User: How can a binder cover exposed hydrophobic side chains on a helix while accommodating the charges around them? My target is a cyanobacterial rhodanese domain-containing protein, and I have an 86-residue minibinder.

Target: MFTIPAPFKNRSEVSDLKERLDWGEPALTIIDVRDREAFNQSHITGAVSLPMDELVNRALNNFELIRDIYIYGATEKETALGVTKLRLAGYKKVAELVGGLNAWKASGYPVEG

Starting binder: SFRFKFELKLKDKGSPIAKELIKKMNKILDEIESKDPNKEKVLEKFEDAYDLLEEYEEEGGEENEEDVEIFEEQLDKLVDLYQEKQ

Predicted structure:
Amino acid sequence: MFTIPAPFKNRSEVSDLKERLDWGEPALTIIDVRDREAFNQSHITGAVSLPMDELVNRALNNFELIRDIYIYGATEKETALGVTKLRLAGYKKVAELVGGLNAWKASGYPVEG
Amino acid sequence: SFRFKFELKLKDKGSPIAKELIKKMNKILDEIESKDPNKEKVLEKFEDAYDLLEEYEEEGGEENEEDVEIFEEQLDKLVDLYQEKQ
Repeated sequence: MFTIPAPFKNRSEVSDLKERLDWGEPALTIIDVRDREAFNQSHITGAVSLPMDELVNRALNNFELIRDIYIYGATEKETALGVTKLRLAGYKKVAELVGGLNAWKASGYPVEG
Repeated sequence: SFRFKFELKLKDKGSPIAKELIKKMNKILDEIESKDPNKEKVLEKFEDAYDLLEEYEEEGGEENEEDVEIFEEQLDKLVDLYQEKQ
């Protein structure tokens, strides 16, 4: 039975992201919008630190608008706001990573810090 | 034009937080549909809406979960509408 992967979604599970990373898919970016202290303590392997007050300016300077972006914050609200800020700035493929760093760690996936 | 009719689907039609959230979402739609939408005003209203949604979710827990999902879906549609008008 062949199944076609679901399209890029506004809300993505950590396993969806992990599968793409394991496949080596190019041109995706993981953004951590928490403060730098939280990022330095622990973050998803490969994530970039773009705290909320720097998010839009730094993203526009570093990433093309068509890039697949996964965002996580400290809370569901912080994550959703980050997604909204980037989408209002013109980013087309921005996903909230459901459960963020906590869900990532609970699945046993690699972290840095 | 696109208008939110979500109060017909909500289980808790009496919640003051839900009523304020509906009001905020309609204000977002009004700004998006205005002749000269202000991006900063739109973002500020989204911030207020997400604050209200978080408060709503905390107040009701699992009892509000279905309504929270309805609100999340409608907020996503508002962002989609804004992007289409750009």

Reply: The target offers Ala80, Leu81, Thr84 and Leu88, bordered by positive Arg11, Lys77, Lys85 and Arg87 and negative Glu76. The binder meets this surface with helices 3 and 4. All structures and changes in binding here come from computation, not experiment.

User: What happens with binder Glu47 to Ala and Asp51 to Phe?

Reply: This candidate ties in silico with the starting design, which remains the baseline. Ala47 keeps the contact with target Leu81 and adds Thr84, while Phe51 trades a salt bridge to target Lys77 for packing against Glu76 and Lys77. The binder shifts and its Tyr50 loses a hydrogen bond, so gains and losses may cancel.

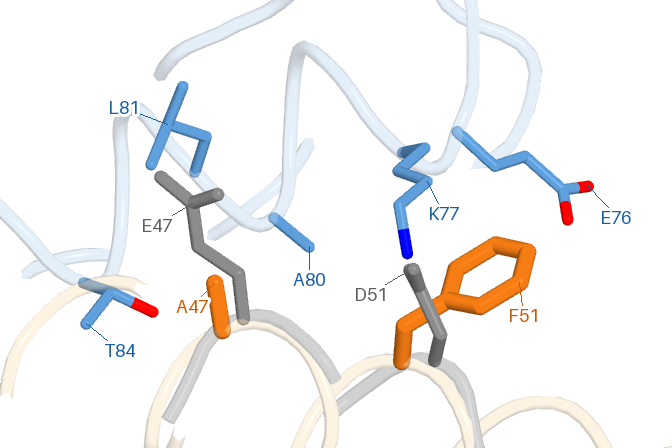
Glu47 to Ala and Asp51 to Phe near target Lys77 and Leu81, with the old binder overlaid on the new pose (old side chains gray, new orange, target blue). Throughout, dashed lines are the polar contacts of just the one model drawn; the description keeps to bonds found in a majority of the models.

User: And Tyr50 to Phe with Tyr82 to Leu?

Reply: Predicted performance is about unchanged. Lacking the hydroxyl, Phe50 gives up the hydrogen bond to target Thr84 and rests against Lys77, Ala80 and Leu81. Leu82 touches target Leu88 as tyrosine does, suggesting neither hydroxyl is essential.

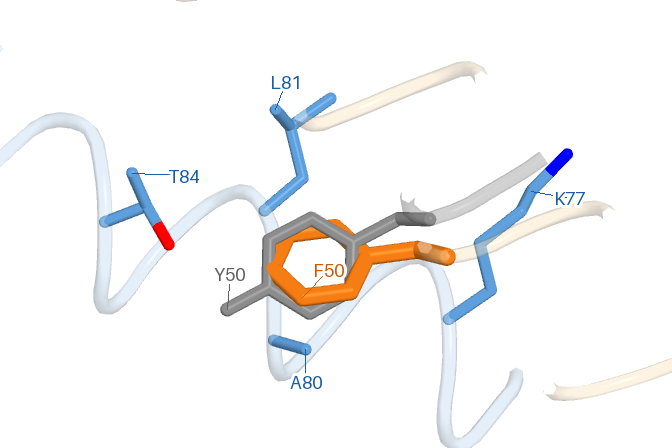
Tyr50 to Phe beside target Lys77, Ala80, Leu81 and Thr84.

User: What about Glu47 to Gln and Glu54 to Ala?

Reply: The pair underperforms in silico. In the baseline, these glutamates touch target Leu81 and Lys77, respectively, but the candidate cannot be placed reliably. Removing negative charge near the target's lysines is a possible cause.

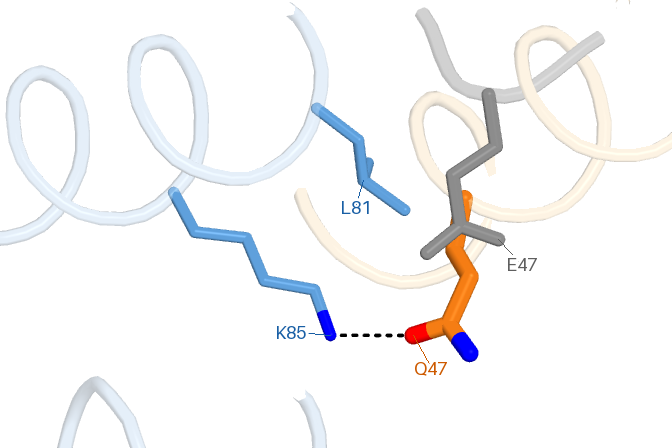
Glu47 to Gln with target Leu81 and Lys85.

User: How do Glu54 to Gln and Tyr82 to Val fare?

Reply: They underperform the baseline in silico. The original residues meet target Lys77 and Leu88, and the new contacts are uncertain. Either the lost charge or valine's short reach could be responsible.

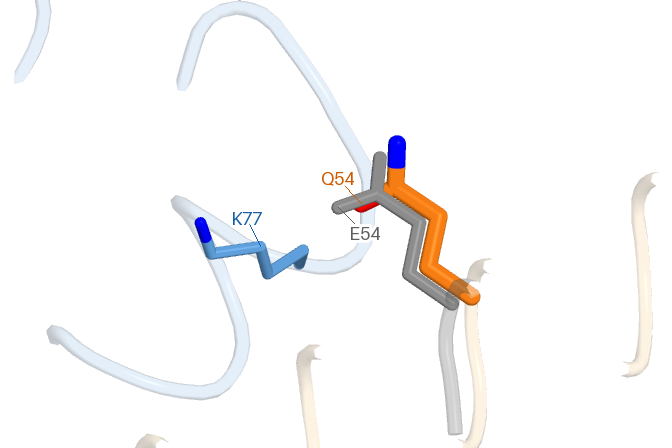
Glu54 to Gln with target Lys77.

User: What do Ile22 to Val and Met25 to Leu do?

Reply: The computed result is level with the baseline. Both positions lie in helix 2, without lasting target contact before or after. Elsewhere, target Lys77 switches its salt bridge from binder Asp51 to Glu57, with no evident benefit.

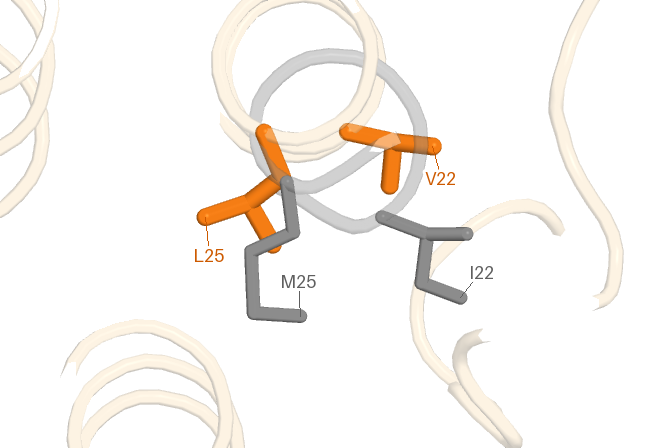
Ile22 to Val and Met25 to Leu, with no target residue near enough to draw.

User: And Glu54 to Lys with Glu72 to Asp?

Reply: In silico, this candidate underperforms. Baseline Glu54 touches target Lys77 and Glu72 sits near target Glu76, but no dependable arrangement emerges for their replacements. Lys54 might repel target Lys77. Alanine, glutamine and lysine at 54 all accompany setbacks, hinting that the acid matters, though none appears alone.

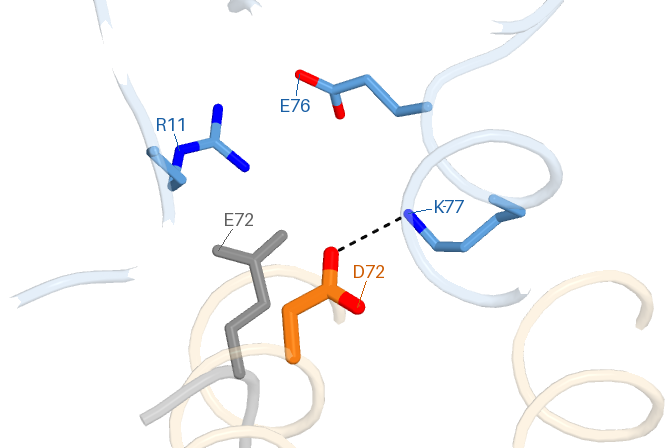
Glu72 to Asp with target Arg11, Glu76 and Lys77.

User: What about Glu47 to Ser and Glu72 to Gln?

Reply: That combination underperforms badly in silico. The glutamates lie by target Leu81 and Glu76, and the new pose is too uncertain to explain the drop. Serine may weaken helix 3, since helix-friendly alanine is tolerated at 47.

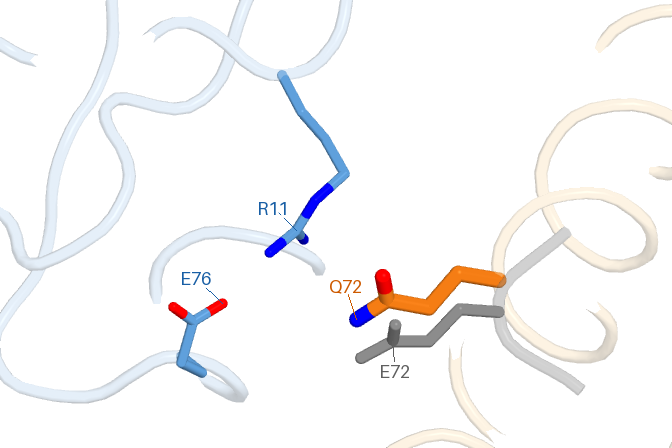
Glu72 to Gln with target Arg11 and Glu76.

User: Suppose we change Leu43 to Met and Glu57 to Met?

Reply: The candidate roughly matches the baseline in silico. Met43 keeps target Leu88 and exchanges Lys85 for Val56. Met57 removes a negative charge near target Glu76 but only grazes Lys77, so the flexible side chains appear to add little.

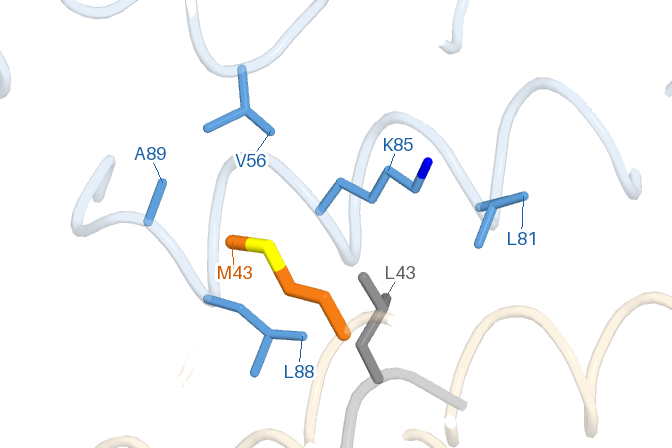
Leu43 to Met among target Val56, Leu81, Lys85 and Leu88.

User: How about Lys39 to Val and Val79 to Leu?

Reply: This candidate outperforms by a wide margin in silico and becomes the baseline, carrying both substitutions forward. Val39 touches target Leu88, as lysine does. In helix 4, Val79 meets only target Arg87, whereas the longer Leu79 also reaches Thr84 and Leu88. Binder Tyr50 gains packing against Thr84 too. Fuller coverage of the nonpolar patch is a plausible reason, although the substitutions' contributions cannot be separated.

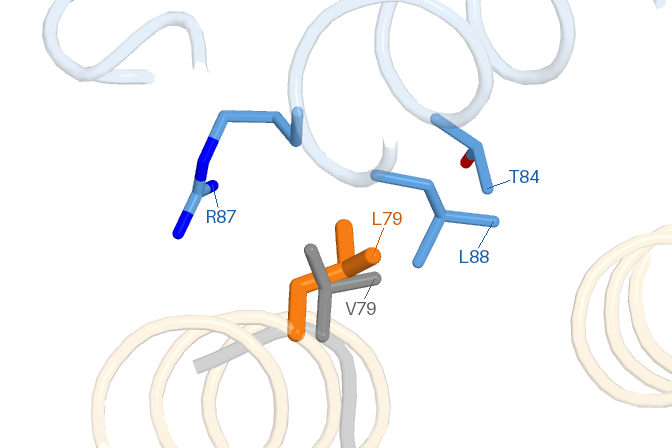
Val79 to Leu beside target Thr84, Arg87 and Leu88.

User: What follows from Pro16 to Lys and Glu72 to Arg?

Reply: They make no clear predicted difference. Position 16 has no stable target contact. In this baseline, Glu72 pairs with target Arg11 while sitting near Glu76. Arg72 reverses that, pairing with Glu76 while close to Arg11, so either charge meets both attraction and repulsion.

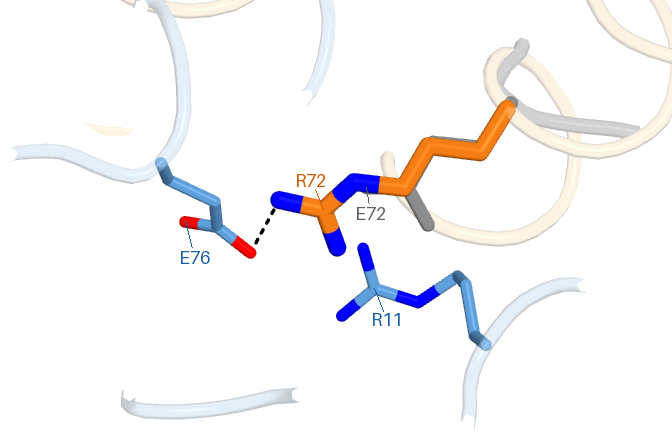
Glu72 to Arg with target Arg11 and Glu76.

User: And Leu43 to His with Tyr82 to His?

Reply: Together they underperform severely in silico. Baseline Leu43 lies against target Lys85 and Leu88, and Tyr82 also covers Leu88. The candidate has no trustworthy pose, but polar histidines are probably poor partners for that leucine.

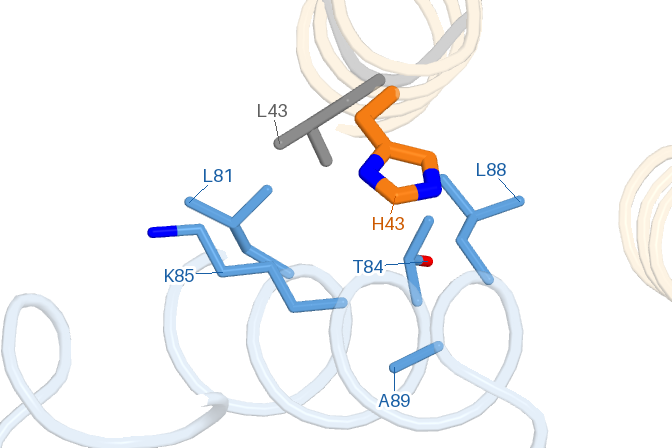
Leu43 to His near target Lys85 and Leu88, with the candidate overlaid on the baseline's pose.

User: What about Leu79 to Pro and Gln83 to Arg?

Reply: This one underperforms in silico. Pro79 retains target Arg87 and Leu88 but loses Thr84, and proline may distort helix 4. Gln83 hydrogen-bonds to target Arg87 and to the backbone of Arg87 and Tyr91. Of these, Arg83 keeps only the Arg87 backbone bond, while touching Gly90. Target Arg87 also swaps its salt bridge from binder Asp80 to Asp76. Either substitution could be costly.

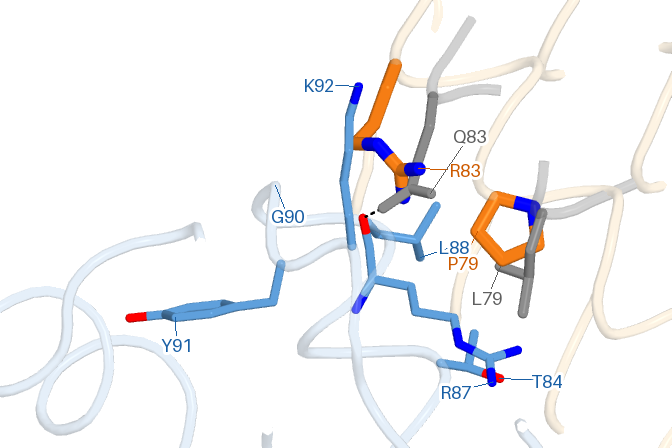
Leu79 to Pro and Gln83 to Arg near target Thr84, Arg87, Leu88, Gly90 and Tyr91.

User: How do Tyr50 to Leu and Ile70 to Glu compare?

Reply: They outperform in silico, and both join the baseline. Leu50 gives up tyrosine's packing and hydrogen bond with target Thr84, keeps Lys77 and Ala80, and adds Leu81. A compact hydrophobic side chain may suit that spot, yet phenylalanine reaches the same residues in an earlier candidate that only ties. Position 70 has no persistent target contact either way, but an indirect contribution from Glu70 remains possible.

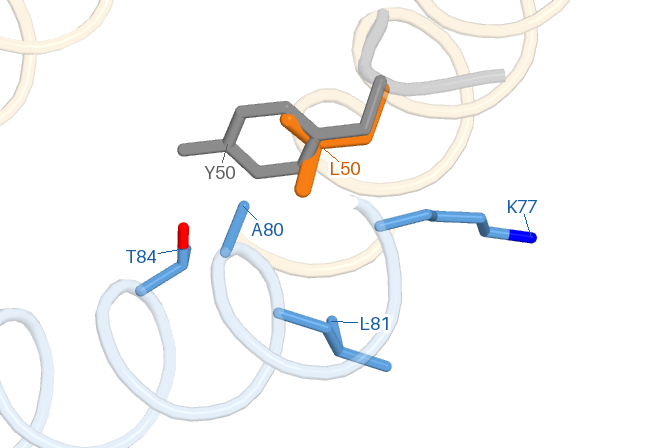
Tyr50 to Leu beside target Lys77, Ala80, Leu81 and Thr84.

User: And Leu79 to Ile with Gln83 to Leu?

Reply: The candidate underperforms heavily in silico. Ile79 touches the same target residues as leucine. Leu83 rests on target Leu88, but its side chain cannot make glutamine's hydrogen bonds to Arg87 and Tyr91. Their loss is the likelier cause, though isoleucine's branching or the lost salt bridge between binder Asp76 and target Arg11 may contribute.

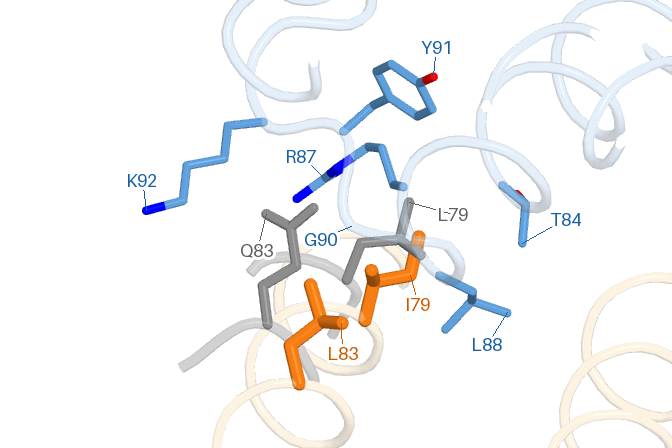
Leu79 to Ile and Gln83 to Leu near target Thr84, Arg87, Leu88 and Tyr91.

User: What happens with Glu57 to Arg and Glu73 to Asp?

Reply: The prediction is essentially a draw. Arg57 turns a like-charge encounter with target Glu76 into a salt bridge, and position 73, previously without a regular partner, pairs with target Arg11. Such bridges may barely repay the cost of displacing water.

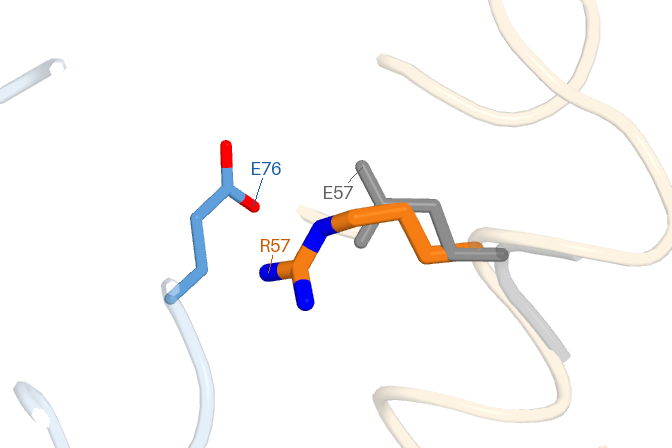
Glu57 to Arg with target Glu76.

User: And Leu53 to Ile with Glu57 to Arg?

Reply: It performs on a par with the baseline in silico. Neither residue at 53 engages the target consistently. Arg57 again bridges to target Glu76, but binder Glu54 now lies near that acid, possibly offsetting the attraction.

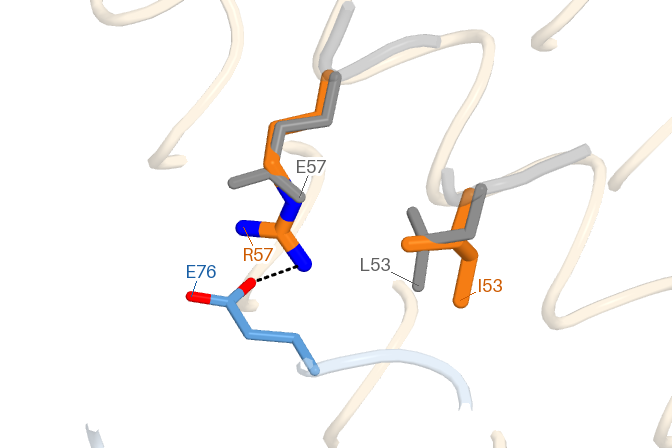
Leu53 to Ile and Glu57 to Arg with target Glu76.

User: Which design comes out best overall?

Reply: The one carrying Lys39 to Val, Tyr50 to Leu, Ile70 to Glu and Val79 to Leu. It far outperforms the starting binder in silico, and its interface is modelled with confidence.

Final binder: SFRFKFELKLKDKGSPIAKELIKKMNKILDEIESKDPNVEKVLEKFEDALDLLEEYEEEGGEENEEDVEEFEEQLDKLLDLYQEKQ

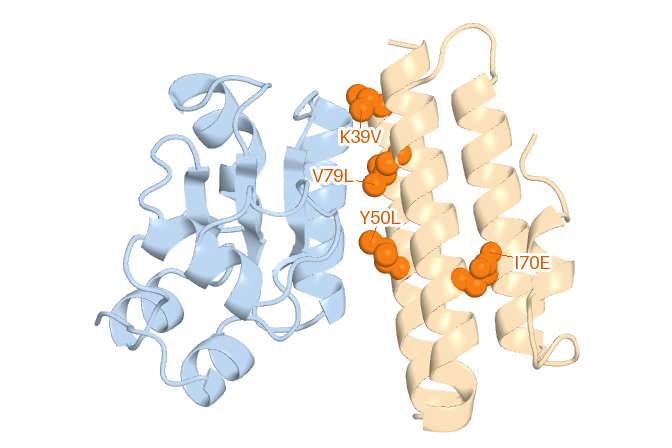
The final complex, with the target pale blue, the binder pale orange and the substituted side chains as orange spheres.

User: So what does this target want from a binder?

Reply: The predictions favor hydrophobic coverage along the target helix. Binder Leu79 spans target Thr84, Arg87 and Leu88, while Leu50 covers target Lys77, Ala80 and Leu81. Each leucine arrives with a companion substitution, so its individual benefit is inferred. Binder Val42, Leu43, Phe46 and Tyr82 surround target Leu88, with methionine tolerated at 43 and leucine at 82.

Around that patch, they favor keeping polar partners: binder Gln83 for the target backbone at Arg87 and Tyr91, Asp80 for target Arg87, Asp76 for target Arg11, and Glu54 beside target Lys77. Extra salt bridges to target Glu76 bring no clear predicted gain.

On the evidence of paired substitutions, the predictions argue against histidines around target Leu88, proline at binder position 79, replacing Gln83 or Glu54, and neutralizing Glu47 and Glu72 together.